Scientist: The target is a NifU-like protein from the Terrabacteria group.

Target sequence: MSYGNIENLYRQVIMDHYKTPRNKGLKNDDENYINVHIKNPTCGDDITIQVKIKDNIIEDVKHDGTGCSISMSAASVMTETIKGKKTDEALKIMTNYVNMVKGDDFDEELEMGDAMVYQGVSQFPARFKCATIAWKALNKAIEKSKE

Starting minibinder: HPKDYEISEELFELFKKSPKIHNAIFFMMLGFKETAKEIGENEYEESETVEGKTFTMILKDGIKYLYNENGNLLLRLIEDKTFDFFKKIDKKLQ

This is the structural model for those sequences.
Amino acid sequence: MSYGNIENLYRQVIMDHYKTPRNKGLKNDDENYINVHIKNPTCGDDITIQVKIKDNIIEDVKHDGTGCSISMSAASVMTETIKGKKTDEALKIMTNYVNMVKGDDFDEELEMGDAMVYQGVSQFPARFKCATIAWKALNKAIEKSKE
Amino acid sequence: HPKDYEISEELFELFKKSPKIHNAIFFMMLGFKETAKEIGENEYEESETVEGKTFTMILKDGIKYLYNENGNLLLRLIEDKTFDFFKKIDKKLQ
């Protein structure tokens, strides 16, 4: 019973974000959102991230697209994790998350909310891209905000 | 006519004995279609090794088939029912 309980809880969180995604749906005709569109031609993920940044604070984040359940649920988790944060803090979280997913050393004390549930991906390199594509789009959006 | 899923006793016992294999199959099945190698018309294949055991999944015409190293069928699952399957198995194993 106790063995594997954490994995069970993590699976339920992933399924919830897939079935009831947070911040899904793009804002049409709003010039204040930075748009980033990323396709992964090898795995078929096609995701758009919209970020509204003011005074280096991420005020709003939206996502939409198609892809595997891992990439779609991870997009929902990403938006919930970084909404309201400063851009430099969001980048720290992103770096820590990518390290965790790839099985590299990461800061276990850094608060990443539901993003922790993807720790099991480290055993499956074929899933690294799916788990990180939304965060890659976030990074590009933050880079664009500095132009 | 076919049921939403049919799980072999072998796979059910593996899930019970190894949460790592259980979790591996979960992630394998969630990311499958977009990362699998197309081996024929509407037919896709991916293999993964976990704890020294190799699993091969075939997606054909909306149905996922999971095989062990000996080619024995471990799981037959209608693609749209993947989350329902894992929810049911998670409840059975609690």
């Amino acid at each position: 019973m106790s063995y594997g309980n954490i994995e069970n809880l993590y699976r339920q969180v992933i399924m919830d974000h897939y079935k009831t995604p947070r911040n899904k749906g793009l804002k049409n005709d709003d010039e204040n959102y930075i748009n980033v569109h990323i396709k992964n031609p090898t795995c078929g993920d096609d995701i758009t991230i919209q970020v509204k940044i003011k005074d280096n604070i991420i005020e709003d984040v939206k996502h939409d697209g198609t892809g595997c359940s891992i990439s779609m649920s991870a997009a929902s988790v990403m938006t919930e994790t970084i909404k309201g944060k400063k851009t430099d803090e969001a980048l720290k979280i992103m770096t820590n998350y990518v390290n965790m997913v790839k099985g590299d050393d990461f800061d276990e004390e850094l608060e990443m909310g539901d993003a922790m549930v993807y720790q099991g991906v480290s055993q499956f390199p074929a899933r690294f891209k799916c788990a990180t594509i939304a965060w890659k789009a976030l990074n590009k959006a933050i880079e664009k905000s500095k132009e | 006519h076919p049921k939403d899923y049919e799980i072999s006793e072998e796979l059910f016992e593996l899930f019970k004995k190894s949460p790592k294999i259980h979790n591996a199959i979960f992630f394998m099945m969630l990311g499958f279609k977009e990362t699998a190698k197309e081996i024929g018309e509407n037919e896709y294949e991916e293999s993964e090794t976990v704890e020294g055991k190799t699993f091969t999944m075939i997606l054909k015409d909306g149905i996922k088939y999971l095989y062990n190293e000996n080619g024995n069928l471990l799981l037959r699952l209608i693609e749209d029912k993947t989350f329902d399957f894992f929810k049911k198995i998670d409840k059975k194993l609690q």

Colleague: All structures and outcomes here are predicted, and none is measured.

Scientist: How is the binder mutant E34M/D90N expected to compare with the start?

Colleague: Likely comparable, so the start stays. Loop residue M34 keeps target C43 and C68 and adds G44 and G67. In helix 3, N90 loses the salt bridge to target R11 and the hydrogen bond to Q12. Gains and losses may cancel.

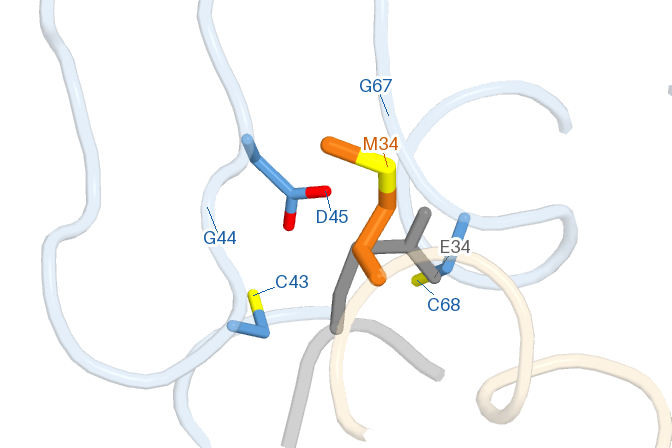
E34M, old side chain gray and new orange, with target C43, G44, G67 and C68 in blue. Each close-up shows one of several predicted models, with close polar atoms joined by dashes; some don't hold up in repeat predictions, and the text doesn't count them.

Scientist: Is binding increased, decreased or unchanged with K20S/G31D?

Colleague: Predicted to be greatly decreased, with no reliable placement. K20, in helix 2, touched target Q123, while loop residue G31 grazed target C68, I70 and R127. Aspartate might crowd that spot, but either edit could be responsible.

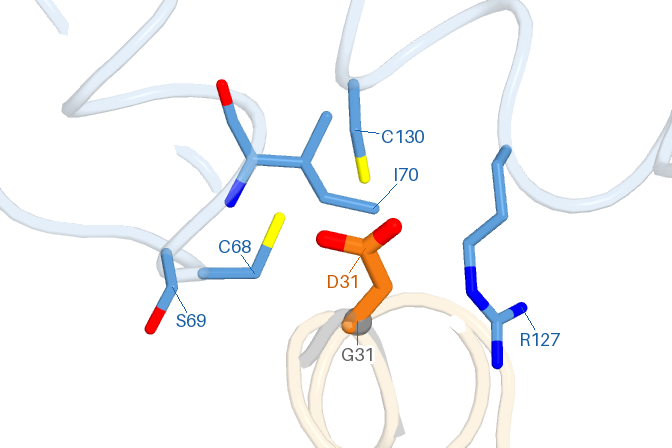
G31D laid onto the earlier pose, with target C68, I70 and R127.

Scientist: Does F26R/E34D reduce affinity?

Colleague: Yes, predicted affinity falls steeply, and the binding mode becomes uncertain. F26, in helix 2, lay against target R11, I14 and M15. Arginine would bring positive charge to a greasy patch beside another arginine, though this pair cannot separate the edits.

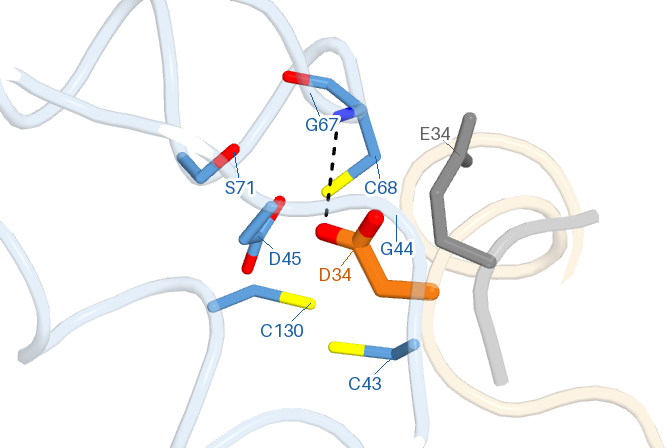
E34D with target C43, D45, C68 and C130.

Scientist: Is M28F predicted to bind less well than the start?

Colleague: No, comparable binding is expected. This helix 2 position keeps its backbone hydrogen bond to target R127, and the ring adds contact with target F124, without evident benefit.

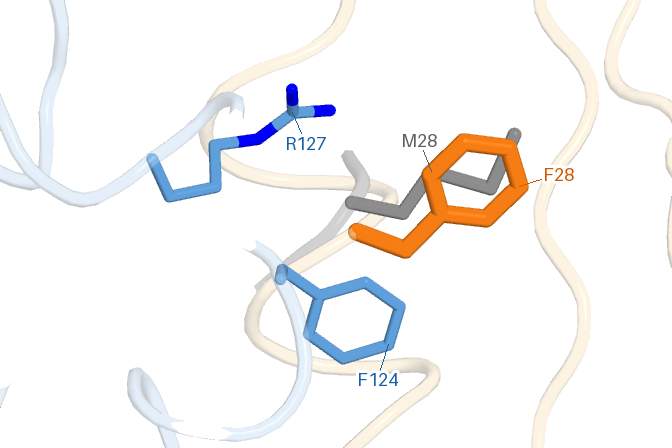
M28F with target F124 and R127.

Scientist: Does K87A damage binding?

Colleague: It doesn't; modelled binding is stable. K87, in helix 3, only brushed target Q12 and M15, and alanine still brushes M15, so the lysine probably contributes little.

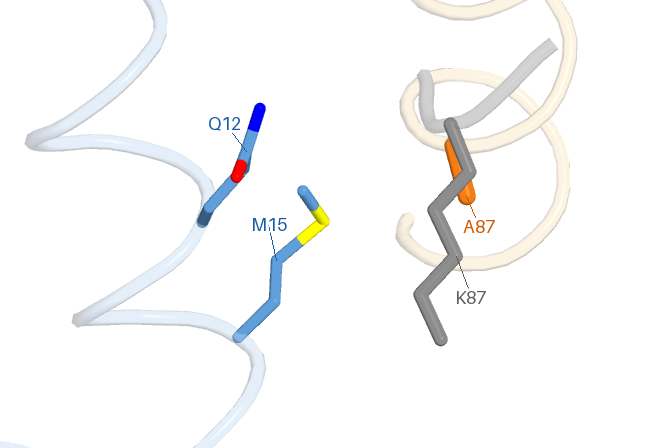
K87A with target Q12 and M15.

Scientist: What is expected of E34D alone?

Colleague: Likely comparable to the start. Aspartate keeps target C43 and C68 and adds C130, although it sits near the like charge of target D45. This points to F26R as the main problem in the earlier pair.

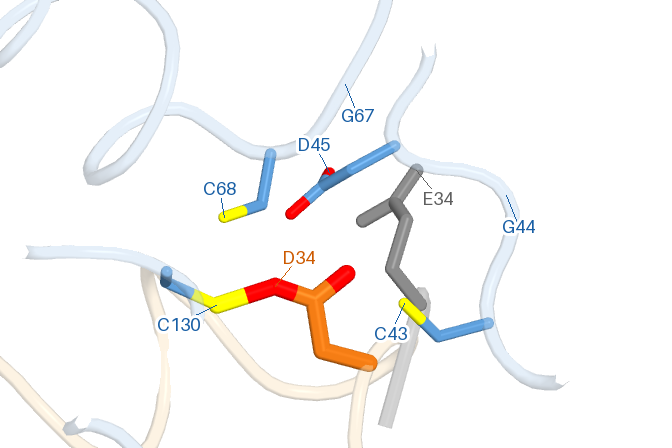
E34D with target C43, D45, C68 and C130.

Scientist: How would you classify the effect of F26Y/D90E?

Colleague: Predicted binding is essentially unchanged. Y26 loses target I14 but keeps R11 and M15, and hydrogen-bonds to the R11 backbone. E90 retains the salt bridge to target R11 while losing Q12. Both edits preserve the basic chemistry, which may explain the tolerance.

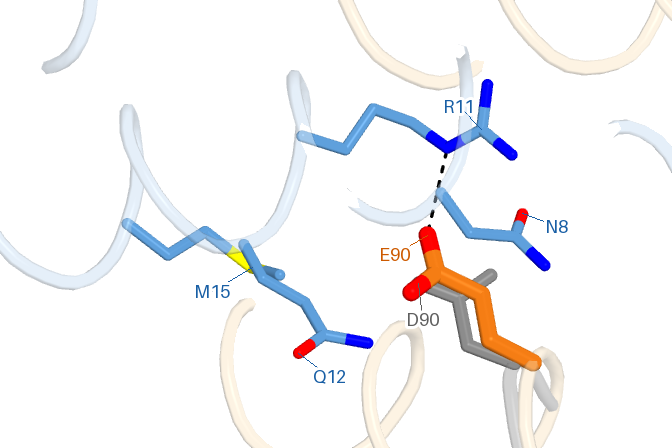
D90E with target N8, R11 and Q12.

Scientist: Does F27I reduce affinity?

Colleague: No, predicted affinity increases, making this the best design so far. F27, in helix 2, touched target I14, I70, G120, V121 and F124, and its backbone bonded to R127. Isoleucine keeps only V121 and F124. A smaller, branched side chain may fit this hydrophobic surface more comfortably, but the contacts alone don't explain the gain.

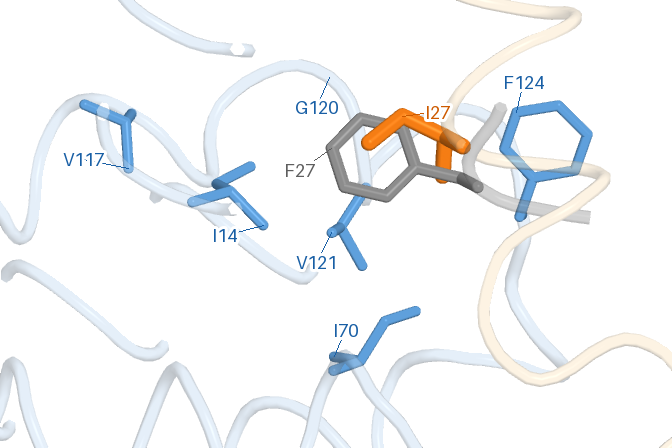
F27I with target I14, I70, V121 and F124.

Scientist: With I27 carried forward, is F26W expected to bind less well than the best design so far?

Colleague: Yes, predicted binding is much weaker. Tryptophan keeps target R11 and M15 but loses I14. Tyrosine lost I14 harmlessly, so the wider disturbance seems more telling: binder I27, L30 and K87 lose target V121, S69 and M15, respectively. The larger ring may wedge the surfaces apart.

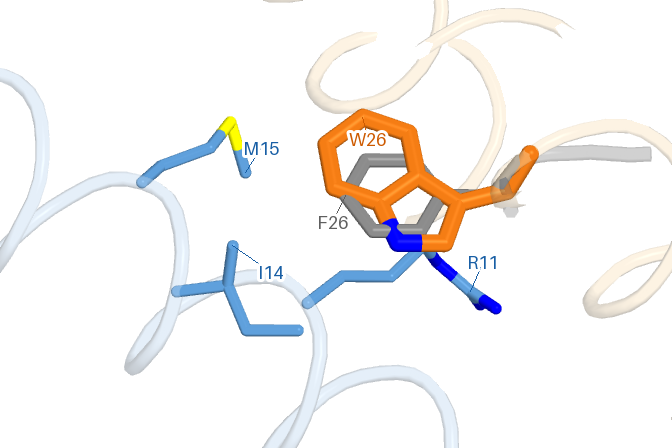
F26W with target R11, I14 and M15.

Scientist: Does F26M damage binding?

Colleague: It does; computed binding suffers badly, and no convincing complex emerges. Methionine is hydrophobic but flexible, so the patch formed by target R11, I14 and M15 may need a flat ring of phenylalanine's size.

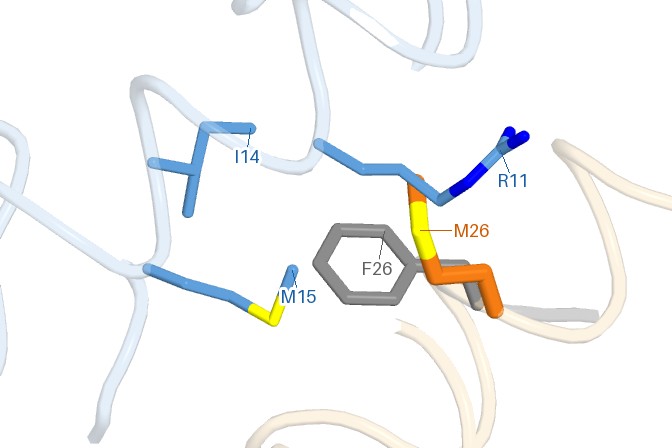
F26M laid onto the earlier pose, with target R11, I14 and M15.

Scientist: How should K20R compare with the best design so far?

Colleague: Binding is predicted to be impaired. K20 has no consistent partner in that design. R20 hydrogen-bonds to the backbone of target G44 and touches G67 and C68, but the binder sits differently, so these contacts belong to another, apparently poorer arrangement.

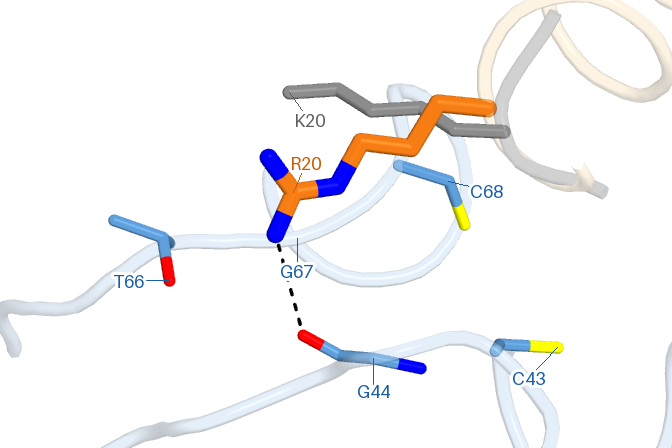
K20R, with the old binder laid onto the new pose, and target G44, G67 and C68.

Scientist: Is binding increased, decreased or unchanged with K20R/I27M?

Colleague: Predicted to be sharply decreased, with the binder's position unresolved. K20R alone costs less, suggesting that flexible methionine is a poor substitute for I27 against target V121 and F124.

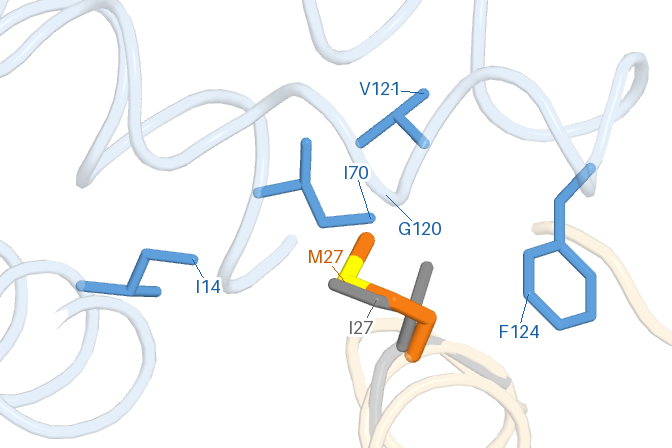
I27M laid onto the earlier pose, with target I70, V121 and F124.

Scientist: Does E48L/K87E reduce affinity?

Colleague: No, modelled affinity rises, and both edits join F27I in the best design so far. In strand 3, L48 touches target F124 as glutamate did, offering the ring a nonpolar neighbor. E87 keeps target M15 and, with its charge reversed, gains a salt bridge to target K19. Either edit or both could be helping.

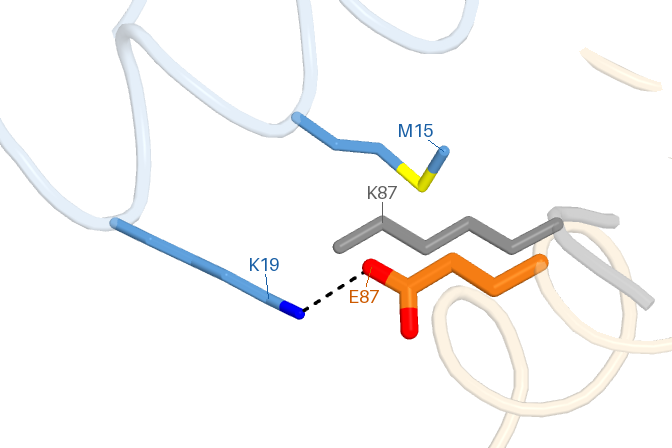
K87E with target M15 and K19.

Scientist: Is the binder expected to bind less well on adding M28K?

Colleague: Yes, predicted binding is far weaker, with no dependable placement. M28 rested against target F124, its backbone bonded to target R127. Phenylalanine was tolerated earlier, so the likely trouble is positive charge beside that ring and that arginine.

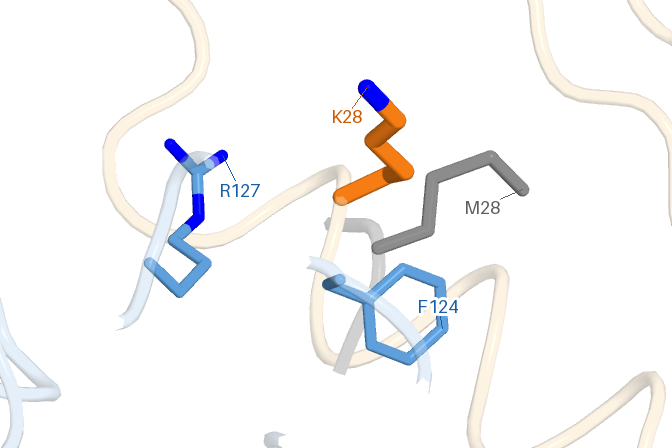
M28K with target F124 and R127.

Scientist: Does K20R damage binding in the F27I/E48L/K87E mutant?

Colleague: It doesn't; predicted binding improves, and the edit is kept. Here K20 hydrogen-bonded to target E7 through the backbone, whereas R20 only skims E7, so the contacts don't explain the gain. The same edit hurt before E48L/K87E, so its effect seems to depend on the rest of the binder.

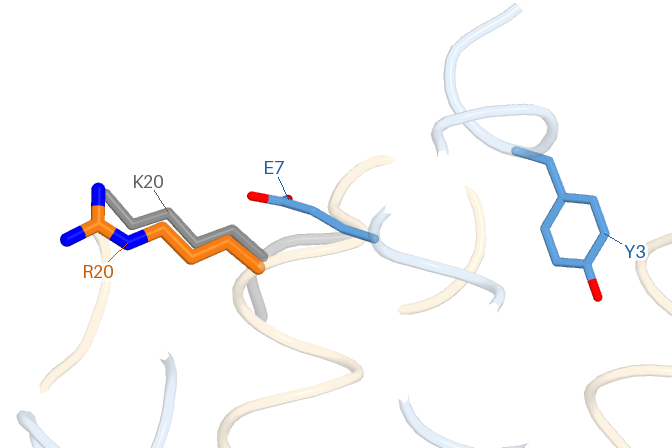
K20R with target Y3 and E7.

Scientist: What is expected of E34Q against the best design so far?

Colleague: Likely severely impaired. Glutamine touches target C43 and C68 just as glutamate did, leaving the drop unexplained. Lost charge is an incomplete answer, since neutral methionine was tolerated in an earlier pair.

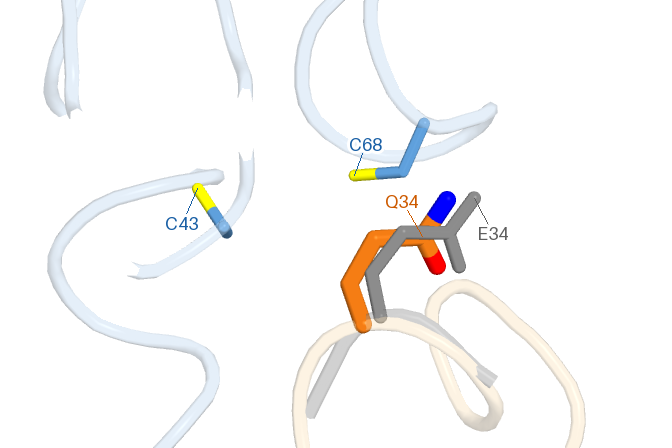
E34Q with target C43 and C68.

Scientist: How would you classify the effect of D90Q?

Colleague: Predicted binding is decreased. The salt bridge to target R11 becomes a hydrogen bond. Charge pairing may matter in this design, though E34M/D90N lost the same bridge without a net cost, so the need isn't general.

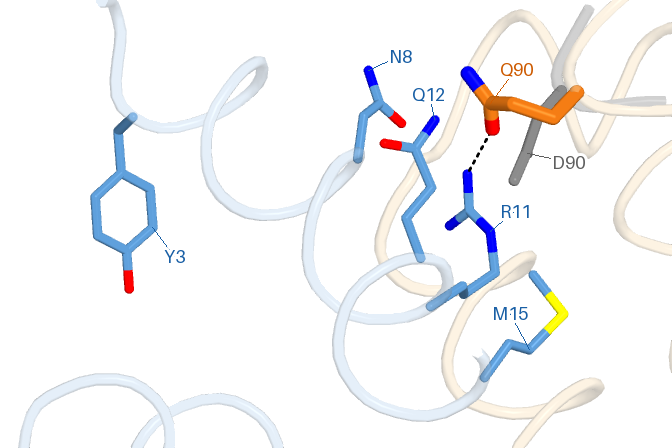
D90Q with target N8, R11 and Q12.

Scientist: Which design is best overall?

Colleague: The K20R/F27I/E48L/K87E mutant. It is predicted to bind far better than the start, with a confidently modelled interface.

Its sequence: HPKDYEISEELFELFKKSPRIHNAIFIMMLGFKETAKEIGENEYEESLTVEGKTFTMILKDGIKYLYNENGNLLLRLIEDKTFDFFEKIDKKLQ

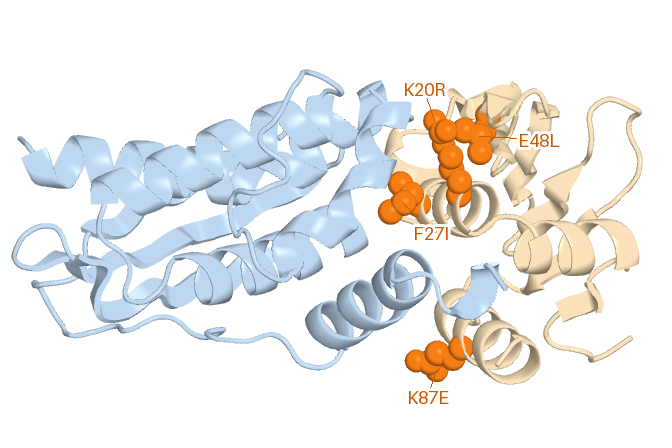
The final complex, target pale blue and binder pale orange, with side chains that differ from the start as orange spheres.

Scientist: What does this target want from a binder?

Colleague: The predictions favor a hydrophobic face of carefully matched size on helix 2. That means a single aromatic ring at 26 against target R11, I14 and M15, isoleucine at 27 against target V121 and F124, and a nonpolar side chain at 28 beside F124.

Around that face, they favor acids opposite the target's basic residues: binder E46 with R127, binder D90 with R11, and binder E87 with K19, the last introduced together with leucine at 48. Glutamate is the safest choice at 34, beside target C43 and C68, and arginine at 20 helps only with L48 and E87 present.

They disfavor tryptophan, methionine and probably arginine at 26, lysine at 28, probably methionine at 27, the K20S/G31D pair, and glutamine at 34 or 90.